Target, a DUF7793 domain-containing protein from Bacteroidota: MTLTEKYIILESHRSRASITEFWDNGIIFIKLDDNSEVTLTDAKEHHAFLKAKFDGKNKLRVLTESGRYTTIAKEAREFSTLPETNKMTLGSAVIIKSLAHRILINFIISFARQQNMHMRMFENKDNAVEWLLALEDKSI

Starting binder, a 90-residue minibinder: MEKFTKEDIKELLSMFKNDLEEFVYMLLSLFAGDDEFMDRDQKVEILKTIVKYAIEENPEMKEVIREGLEKIAKTYNGNKEVIEEILKAL

The two are predicted to dock like this:
Amino acid sequence: MTLTEKYIILESHRSRASITEFWDNGIIFIKLDDNSEVTLTDAKEHHAFLKAKFDGKNKLRVLTESGRYTTIAKEAREFSTLPETNKMTLGSAVIIKSLAHRILINFIISFARQQNMHMRMFENKDNAVEWLLALEDKSI
Amino acid sequence: MEKFTKEDIKELLSMFKNDLEEFVYMLLSLFAGDDEFMDRDQKVEILKTIVKYAIEENPEMKEVIREGLEKIAKTYNGNKEVIEEILKAL
């Protein structure tokens, strides 16, 4: 691991198909398991974690890392891009590991852009973290 | 330039196996976004490659892809030339 900035994991939660970490730099990191399908129930659990961390003022920075052969159910993709689901999110970065992920995430981003959501894909974790930390919360 | 492998196609197909119409919309999304990393010719070549390998992996995909593209061509004005080009290559 060669992140330019170091961080401390403050909390870690094991879910059915993922691990969610809360870092001391304010990033919420979701690592999706290999060979799994993210269901609507899983997406709602991730949302509940975000909701629990949202202080009502400072919007959240979310980093998701795809697993190999990980899929996302249609209902989960639709839920995750709803404006209400993302009103507490400043930006969402997705780390991709394959051309298949690039195509799938581009599809999701096309849909998310219609919902005014800041979502961007990266191949490099350091670049994703740098992008997230550089975002400015205009609502303040 | 990234190259598609058969493993990439298998992974992509596994993501959409329960909603093949959405698979067709995902293929066409390559032309709907502002992806600055690929030009039109690259996107067309990738799309043809994905379609070819999808049909090789599951021959039933040929008719699914045809029906999806024809449906989209009736209801969506963009990318009509690309849709027709892919239909001819089926």
């Amino acid at each position: 691991m060669t992140l330019t900035e170091k961080y401390i994991i403050l909390e870690s939660h094991r879910s059915r198909a993922s691990i969610t970490e809360f870092w001391d730099n304010g990033i919420i990191f979701i690592k999706l398991d290999d060979n799994s399908e993210v269901t609507l129930t899983d997406a709602k659990e991730h949302h509940a974690f975000l909701k629990a961390k949202f202080d009502g003022k400072n919007k959240l920075r979310v980093l998701t890392e795809s697993g190999r052969y990980t899929t996302i159910a249609k209902e989960a993709r639709e839920f995750s891009t709803l404006p209400e689901t993302n009103k507490m999110t400043l930006g969402s970065a997705v780390i991709i590991k394959s051309l298949a992920h690039r195509i799938l995430i581009n599809f999701i981003i096309s849909f998310a852009r219609q919902q005014n959501m800041h979502m961007r894909m990266f191949e490099n974790k350091d670049n994703a973290v740098e992008w997230l930390l550089a975002l400015e919360d205009k609502s303040i | 330039m990234e190259k598609f492998t058969k493993e990439d196609i298998k992974e992509l197909l596994s993501m959409f196996k329960n909603d093949l119409e959405e698979f067709v919309y995902m293929l066409l999304s390559l032309f709907a976004g502002d992806d600055e990393f690929m030009d039109r010719d690259q996107k067309v070549e990738i799309l043809k490659t994905i379609v070819k390998y999808a049909i090789e992996e599951n021959p039933e995909m040929k008719e699914v892809i045809r029906e999806g593209l024809e449906k989209i061509a009736k209801t969506y004005n963009g990318n009509k030339e690309v849709i027709e080009e892919i239909l001819k290559a089926l």

The target site combined a helical stretch carrying hydrophobic Leu99, Ala100, Ile103, Leu104 and Phe107 with polar Arg102, Asn106 and Arg113. Nearby lay loop residues Arg68, Tyr69 and Thr71, the segment from Ile96 to Ser98, and charged Lys74, Arg77 and Glu78.

All structures and outcomes described here were computed, and none was measured in the laboratory. Each design added binder mutations to the baseline, the best sequence up to that point. The starting binder had no reliable modelled position on the target.

The first design combined Tyr25Phe, removing a hydroxyl from the binder's second helix, with Asp34Gly, removing a loop carboxylate. Neither original residue had contacts that could be assigned. Predicted affinity was essentially unchanged, and the binder still lacked a defined position, so the starting sequence remained the baseline.

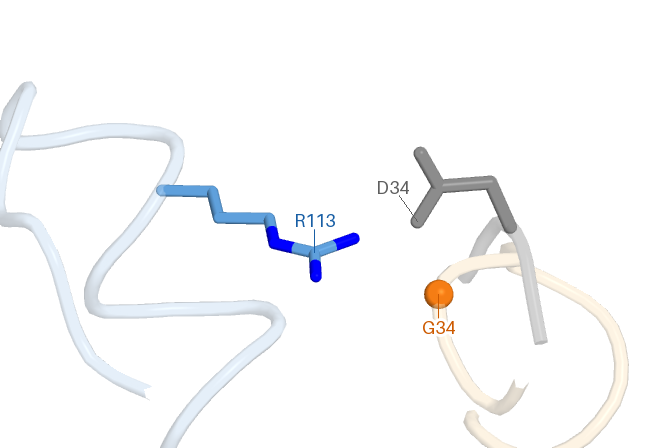
Asp34Gly near target Arg113, with the old side chain in gray, the new residue in orange and the target in blue. Here and below, any dashes link polar atoms that lie close in one sampled model; the text goes by what most predictions agree on, which may be fewer bonds.

Glu7Asp and Glu11Asp shortened acidic side chains in the first helix, while Ser29Phe added an aromatic ring to the second. The original residues again had no known partners. The predicted effect was negative, and the mutations were dropped. With neither complex reliably modelled, no contacts could explain the decline.

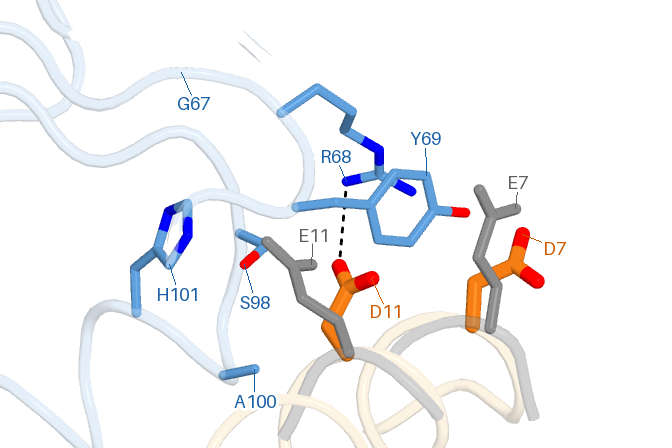
Glu7Asp and Glu11Asp beside target Arg68, Tyr69 and His101.

Next came Glu11His and Ser14Arg, at first-helix positions with no established contacts. The pair was predicted to boost binding and became the baseline. The binder now adopted a defined pose, with His11 against target Tyr69 and Arg14 grazing Tyr69 and Thr71. A neutral ring may have suited the tyrosine better than a carboxylate, although the contributions of the two mutations could not be separated.

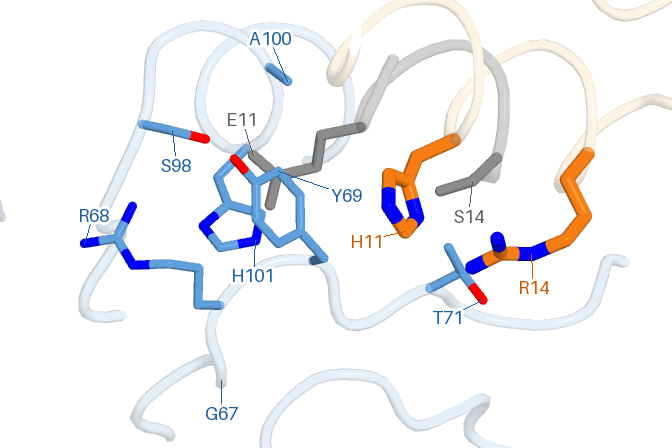
Glu11His and Ser14Arg with target Tyr69 and Thr71.

Tyr25Phe was then paired with Thr49Glu. Binder Tyr25 only brushed target Phe107, and Thr49, in the third helix, had no persistent partner. The modelled interface deteriorated sharply, and the binder lost its defined position. Such sparse contacts did not explain so large an effect, and the baseline was retained.

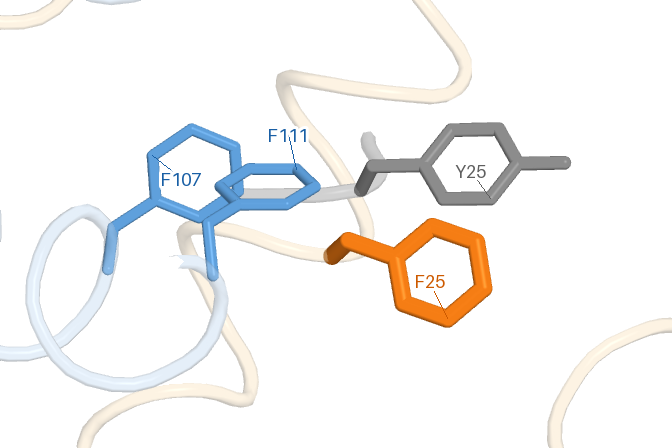
Tyr25Phe near target Phe107 and Phe111.

Another design brought together Leu12Glu, Glu22Met and Phe37Trp. Leu12 lightly touched target Leu104, and Phe37 rested on Arg102. Glu22, in the second helix, formed a salt bridge with target Arg77 and lay against Lys74 and Phe107. Predicted affinity was much lower, with no dependable pose. Methionine could not pair with arginine's charge, which offered one explanation; the new acid beside a leucine and the larger loop ring offered others.

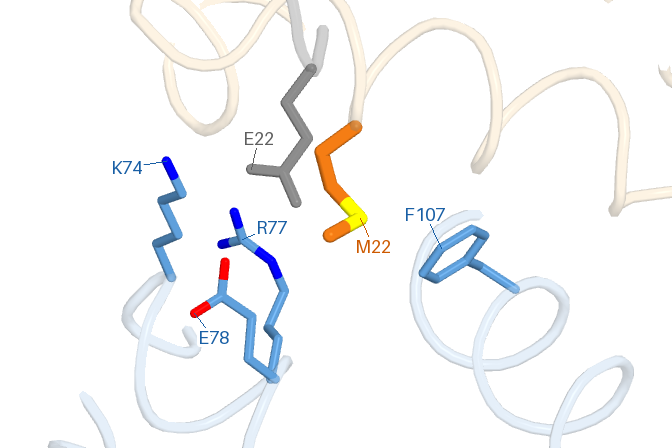
Glu22Met among target Lys74, Arg77, Glu78 and Phe107.

Phe4Leu and Asp8Leu altered the region near the binder's N-terminus. Phe4 had covered target Leu99, Ala100 and Ile103, while Asp8 sat against Ala100. These mutations were expected to reduce affinity greatly, and the binder's placement became uncertain. Leucine may have been a poor substitute for either the broad ring or the short acid, even against a hydrophobic surface.

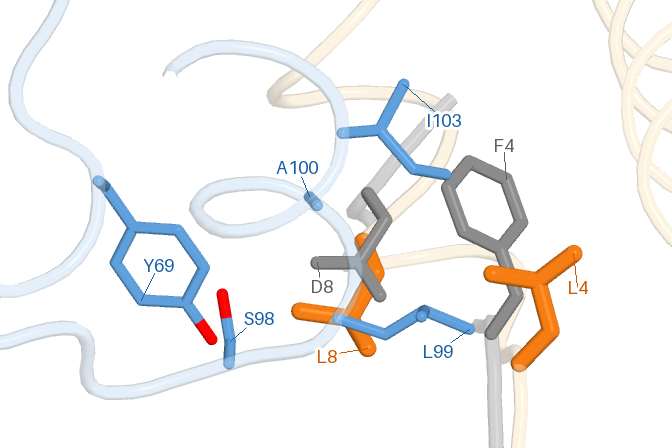
Phe4Leu and Asp8Leu near target Tyr69, Leu99, Ala100 and Ile103.

Asp19Gly, Glu22Pro and Asp35Ser removed three acids at once. Asp19 had formed a salt bridge with target Lys74, Glu22 had formed one with Arg77, and Asp35 had skimmed Arg102 and Asn106. The predicted effect was strongly negative, leaving no reliable complex. Lost charge pairing was a likely cause, though glycine and proline could also have disturbed the backbone around the start of the second helix.

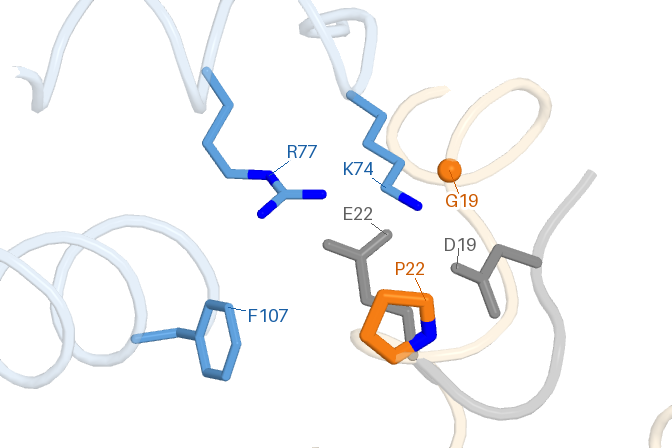
Asp19Gly and Glu22Pro facing target Lys74, Arg77 and Phe107.

Two binder loops were changed by Asp19Ser and Phe37Leu, at the residues that paired with target Lys74 and leaned on Arg102, respectively. The design was predicted to diminish binding substantially and could not be placed with confidence. Serine, like glycine, lacked the charge to complement lysine. Leucine also lacked the flat face that lets an aromatic ring lie along arginine, so either loss might have mattered.

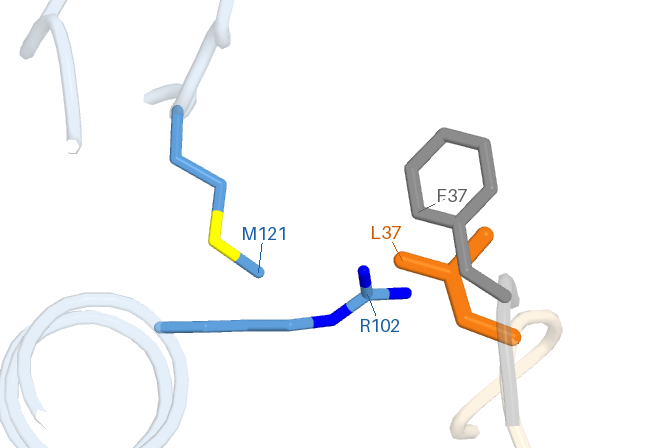
Phe37Leu beside target Arg102 and Met121.

His11Asn, Met38Leu and Ile46Phe followed. His11 lay against target Tyr69, loop residue Met38 just reached Arg102, and Ile46, in the third helix, contacted Leu99. The modelled interface improved greatly, and this design became the baseline. Asn11 now met target Thr71, Leu38 settled against Arg102, and Phe46 spanned Leu99 and Ile103.

Binder Met1 also gained contacts with target Ile96, Lys97 and Ser98, while Phe4 and Leu30 no longer packed against Ile103, nor Glu22 against Lys74. The larger ring at position 46 plausibly covered the hydrophobic patch better, but the gain belonged to the three mutations together.

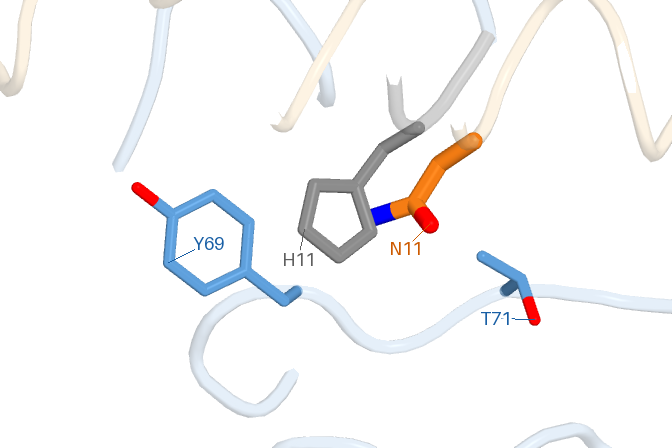
His11Asn next to target Tyr69 and Thr71.

Asn11Tyr and Ile50Trp introduced large aromatic side chains where Asn11 had touched target Thr71 and Ile50 had touched Ile103. Predicted affinity was far lower. Tyr11 reached target Tyr69, Thr70, Thr71, Ala100, His101 and Leu104, and hydrogen-bonded to the Thr70 backbone, yet Trp50 found no lasting partner.

Binder Phe4 gained contacts with Leu99 and Ile103, but Met1 left the target segment from Ile96 to Ser98. The added bulk may have shifted the binder, showing how richer contacts at one position could accompany a poorer interface overall.

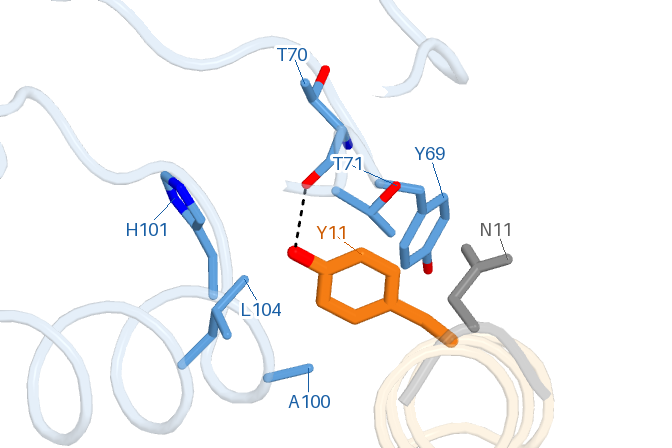
Asn11Tyr surrounded by target Tyr69, Thr70, Thr71, Ala100, His101 and Leu104.

Phe16Leu, Glu22Arg and Phe46Arg changed one residue in each of the first three helices. Phe16 lay against target Arg77, Leu104 and Phe107, Glu22 now bridged both Lys74 and Arg77, and Phe46 covered Leu99 and Ile103. The combination was expected to reduce affinity severely, and no reliable pose emerged. Although Glu22 had sat near the like charge of target Glu78, arginine there would face the basic residues instead. Charging position 46 and shrinking position 16 probably also cost hydrophobic packing.

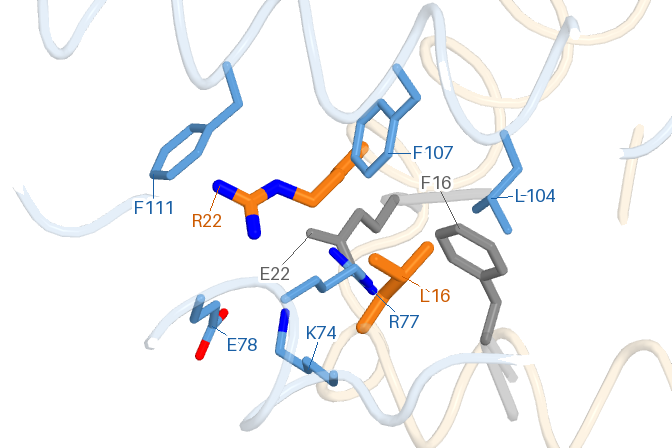
Phe16Leu and Glu22Arg, overlaid on the baseline's pose, with target Lys74, Arg77, Glu78, Leu104 and Phe107.

Met1Ser, Glu21Gly and Met26Phe were tried together. Met1 stretched across target Ile96, Lys97, Ser98, Leu99 and Glu123, Glu21 had no consistent partner, and Met26 nestled against Leu104 and Phe107. The modelled interface deteriorated markedly and lost its defined arrangement. Serine was probably too short to replace methionine's packing, while glycine might have weakened the second helix and a rigid ring might have crowded position 26.

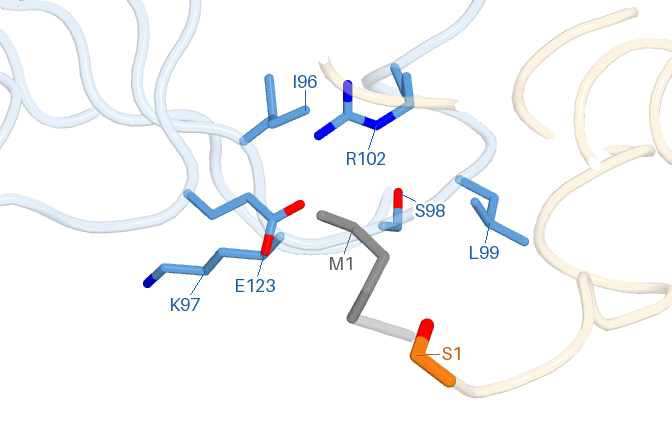
Met1Ser, overlaid on the baseline's pose, near target Ile96, Lys97, Ser98, Leu99 and Glu123.

Glu2Leu and Leu38Gln exchanged polar and nonpolar character at two loop positions. Glu2 formed a salt bridge with target Arg68, touched Ser98 and made backbone hydrogen bonds with Lys97 and Leu99; Leu38 packed against Arg102. The predicted effect was heavily negative, with the binder's position unresolved. Leucine could in principle preserve the backbone bonds but not the salt bridge, and glutamine may have suited arginine's hydrocarbon stem less well.

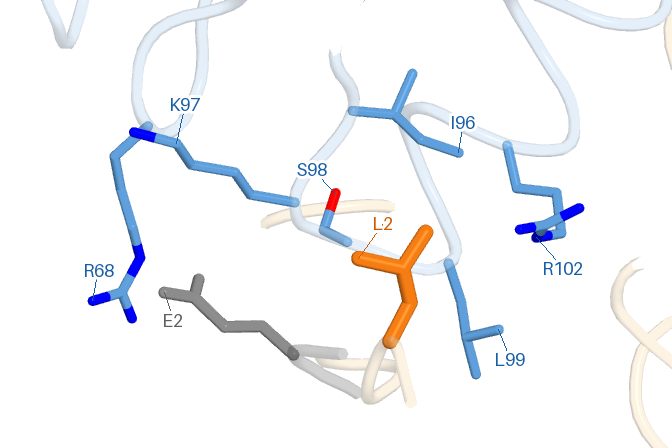
Glu2Leu, overlaid on the baseline's pose, beside target Arg68, Lys97, Ser98 and Leu99.

Asn11His and Asp34Gly revisited earlier substitutions in the current baseline, where Asn11 touched target Thr71 and Asp34 formed a salt bridge with Arg113. Predicted affinity was much lower. His11 returned to Tyr69, and Gly34 made only glancing contact with Asn106 and Arg113.

Binder Phe4, Ser29 and Leu30 gained contacts, but the hydrogen bonds from Thr5 to target Tyr69 and from Asp35 to Asn106 disappeared, as did Phe16's packing on Arg77. Asp34Gly had been part of a neutral design earlier, perhaps because that binder had no settled salt bridge to lose. The histidine could also have contributed here.

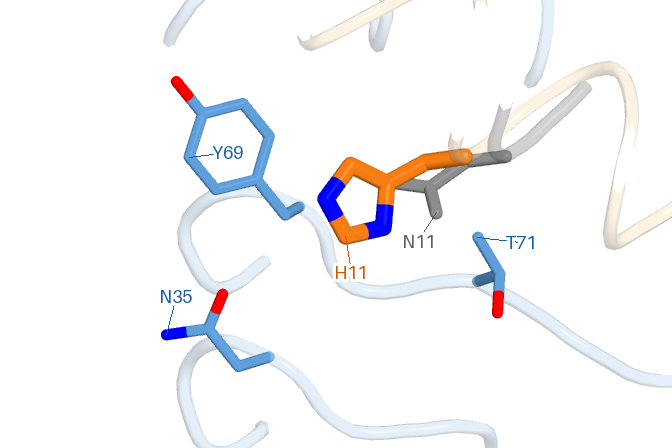
Asn11His near target Asn35, Tyr69 and Thr71.

Glu22Phe and Phe37Tyr replaced the acid bridging target Lys74 and Arg77 and added a hydroxyl to the ring lying on Arg102 and Glu123. They were predicted to diminish binding greatly, and no trustworthy pose remained. Phenylalanine might have seemed a good neighbor for target Phe107, but like every replacement tried at position 22, it removed the negative charge. The tyrosine's role could not be distinguished.

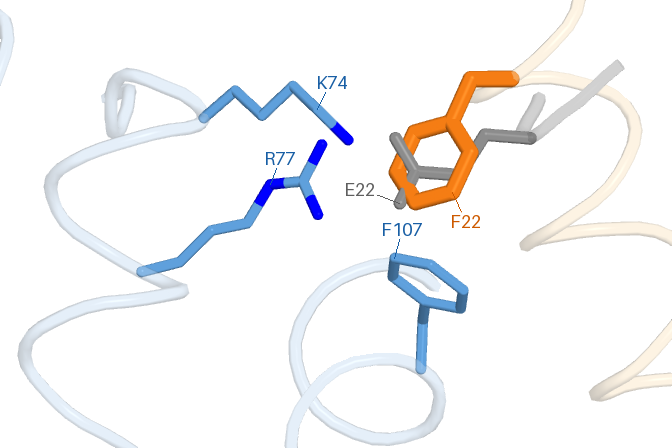
Glu22Phe, overlaid on the baseline's pose, with target Lys74, Arg77 and Phe107.

Lys3Leu and Glu7Lys changed a residue that grazed target Leu99 and another that rested on Tyr69. The predicted effect was strongly negative, and the complex became ill-defined. The original contacts offered little explanation, although reversing the charge at position 7 might have disturbed its pairing with nearby binder residues.

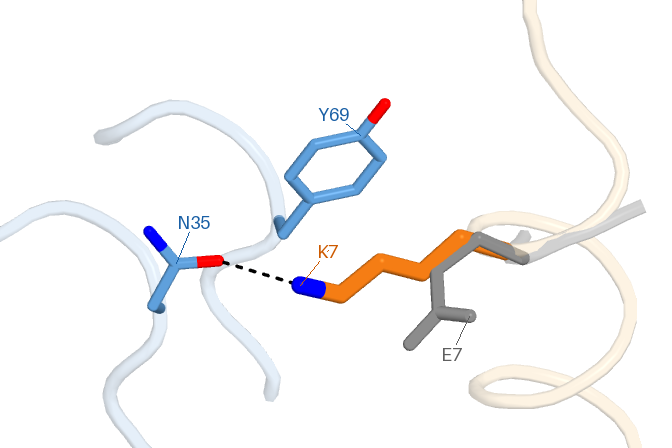
Glu7Lys beside target Asn35 and Tyr69.

Met26Phe was also combined with Phe46Ile. Met26 contacted target Leu104 and Phe107, while Phe46 contacted Leu99 and Ile103. This pair was expected to reduce affinity considerably and gave no reliable pose. Isoleucine had supported a pose in an earlier baseline, so its smaller reach was probably only part of the explanation. Both designs containing Phe26 fared poorly, suggesting that flexible methionine fitted better.

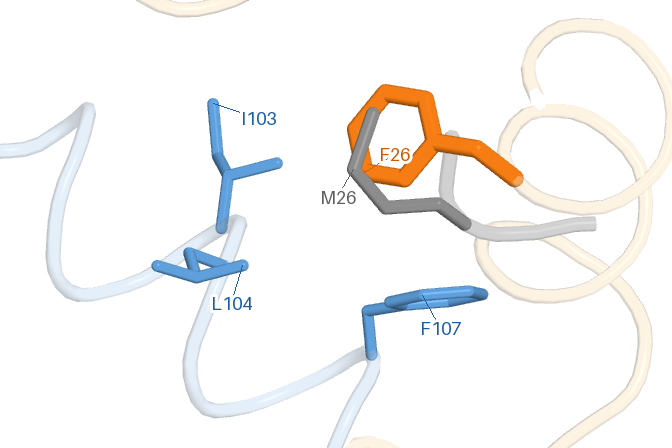
Met26Phe against target Ile103, Leu104 and Phe107.

The best design overall was therefore the baseline established by His11Asn, Met38Leu and Ile46Phe. Relative to the start, it carried Glu11Asn, Ser14Arg, Met38Leu and Ile46Phe, with a confidently modelled interface and much higher predicted affinity.

Final binder: MEKFTKEDIKNLLRMFKNDLEEFVYMLLSLFAGDDEFLDRDQKVEFLKTIVKYAIEENPEMKEVIREGLEKIAKTYNGNKEVIEEILKAL

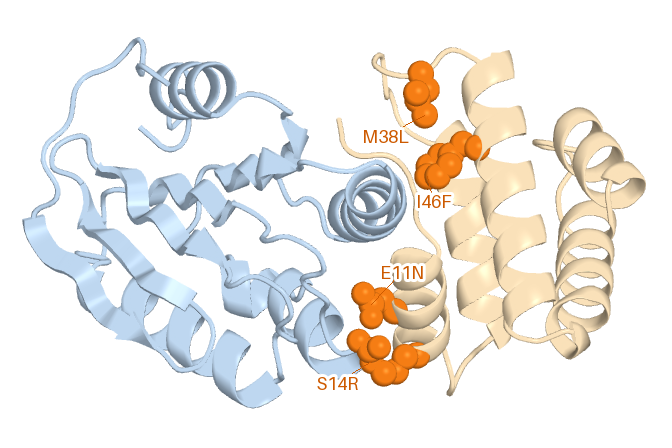
The final complex, with the target in pale blue, the binder in pale orange and side chains differing from the start as orange spheres.

Taken together, the predictions favored a hydrophobic center bordered by acids. Binder Phe16 and flexible Met26 covered target Leu104 and Phe107, aromatic Phe46 spanned Leu99 and Ile103, and Ile50 added packing on Ile103. Around them, Glu2 paired with target Arg68, Asp19 with Lys74, Glu22 with Lys74 and Arg77, Asp34 with Arg113, and Asp35 with Arg102. Phe37 and Leu38 supplied nonpolar surfaces for Arg102, long Met1 lay along target Ile96 to Leu99, and compact, neutral Asn11 met Thr71.

The predictions disfavored removing those acids, shortening Met1, putting charge on the hydrophobic patch, or placing larger rings at positions 11, 26 and 50. Because every design changed several residues, these preferences remained inferences, best supported where different replacements pointed the same way, as they did for negative charge at positions 19 and 22 and phenylalanine at position 37.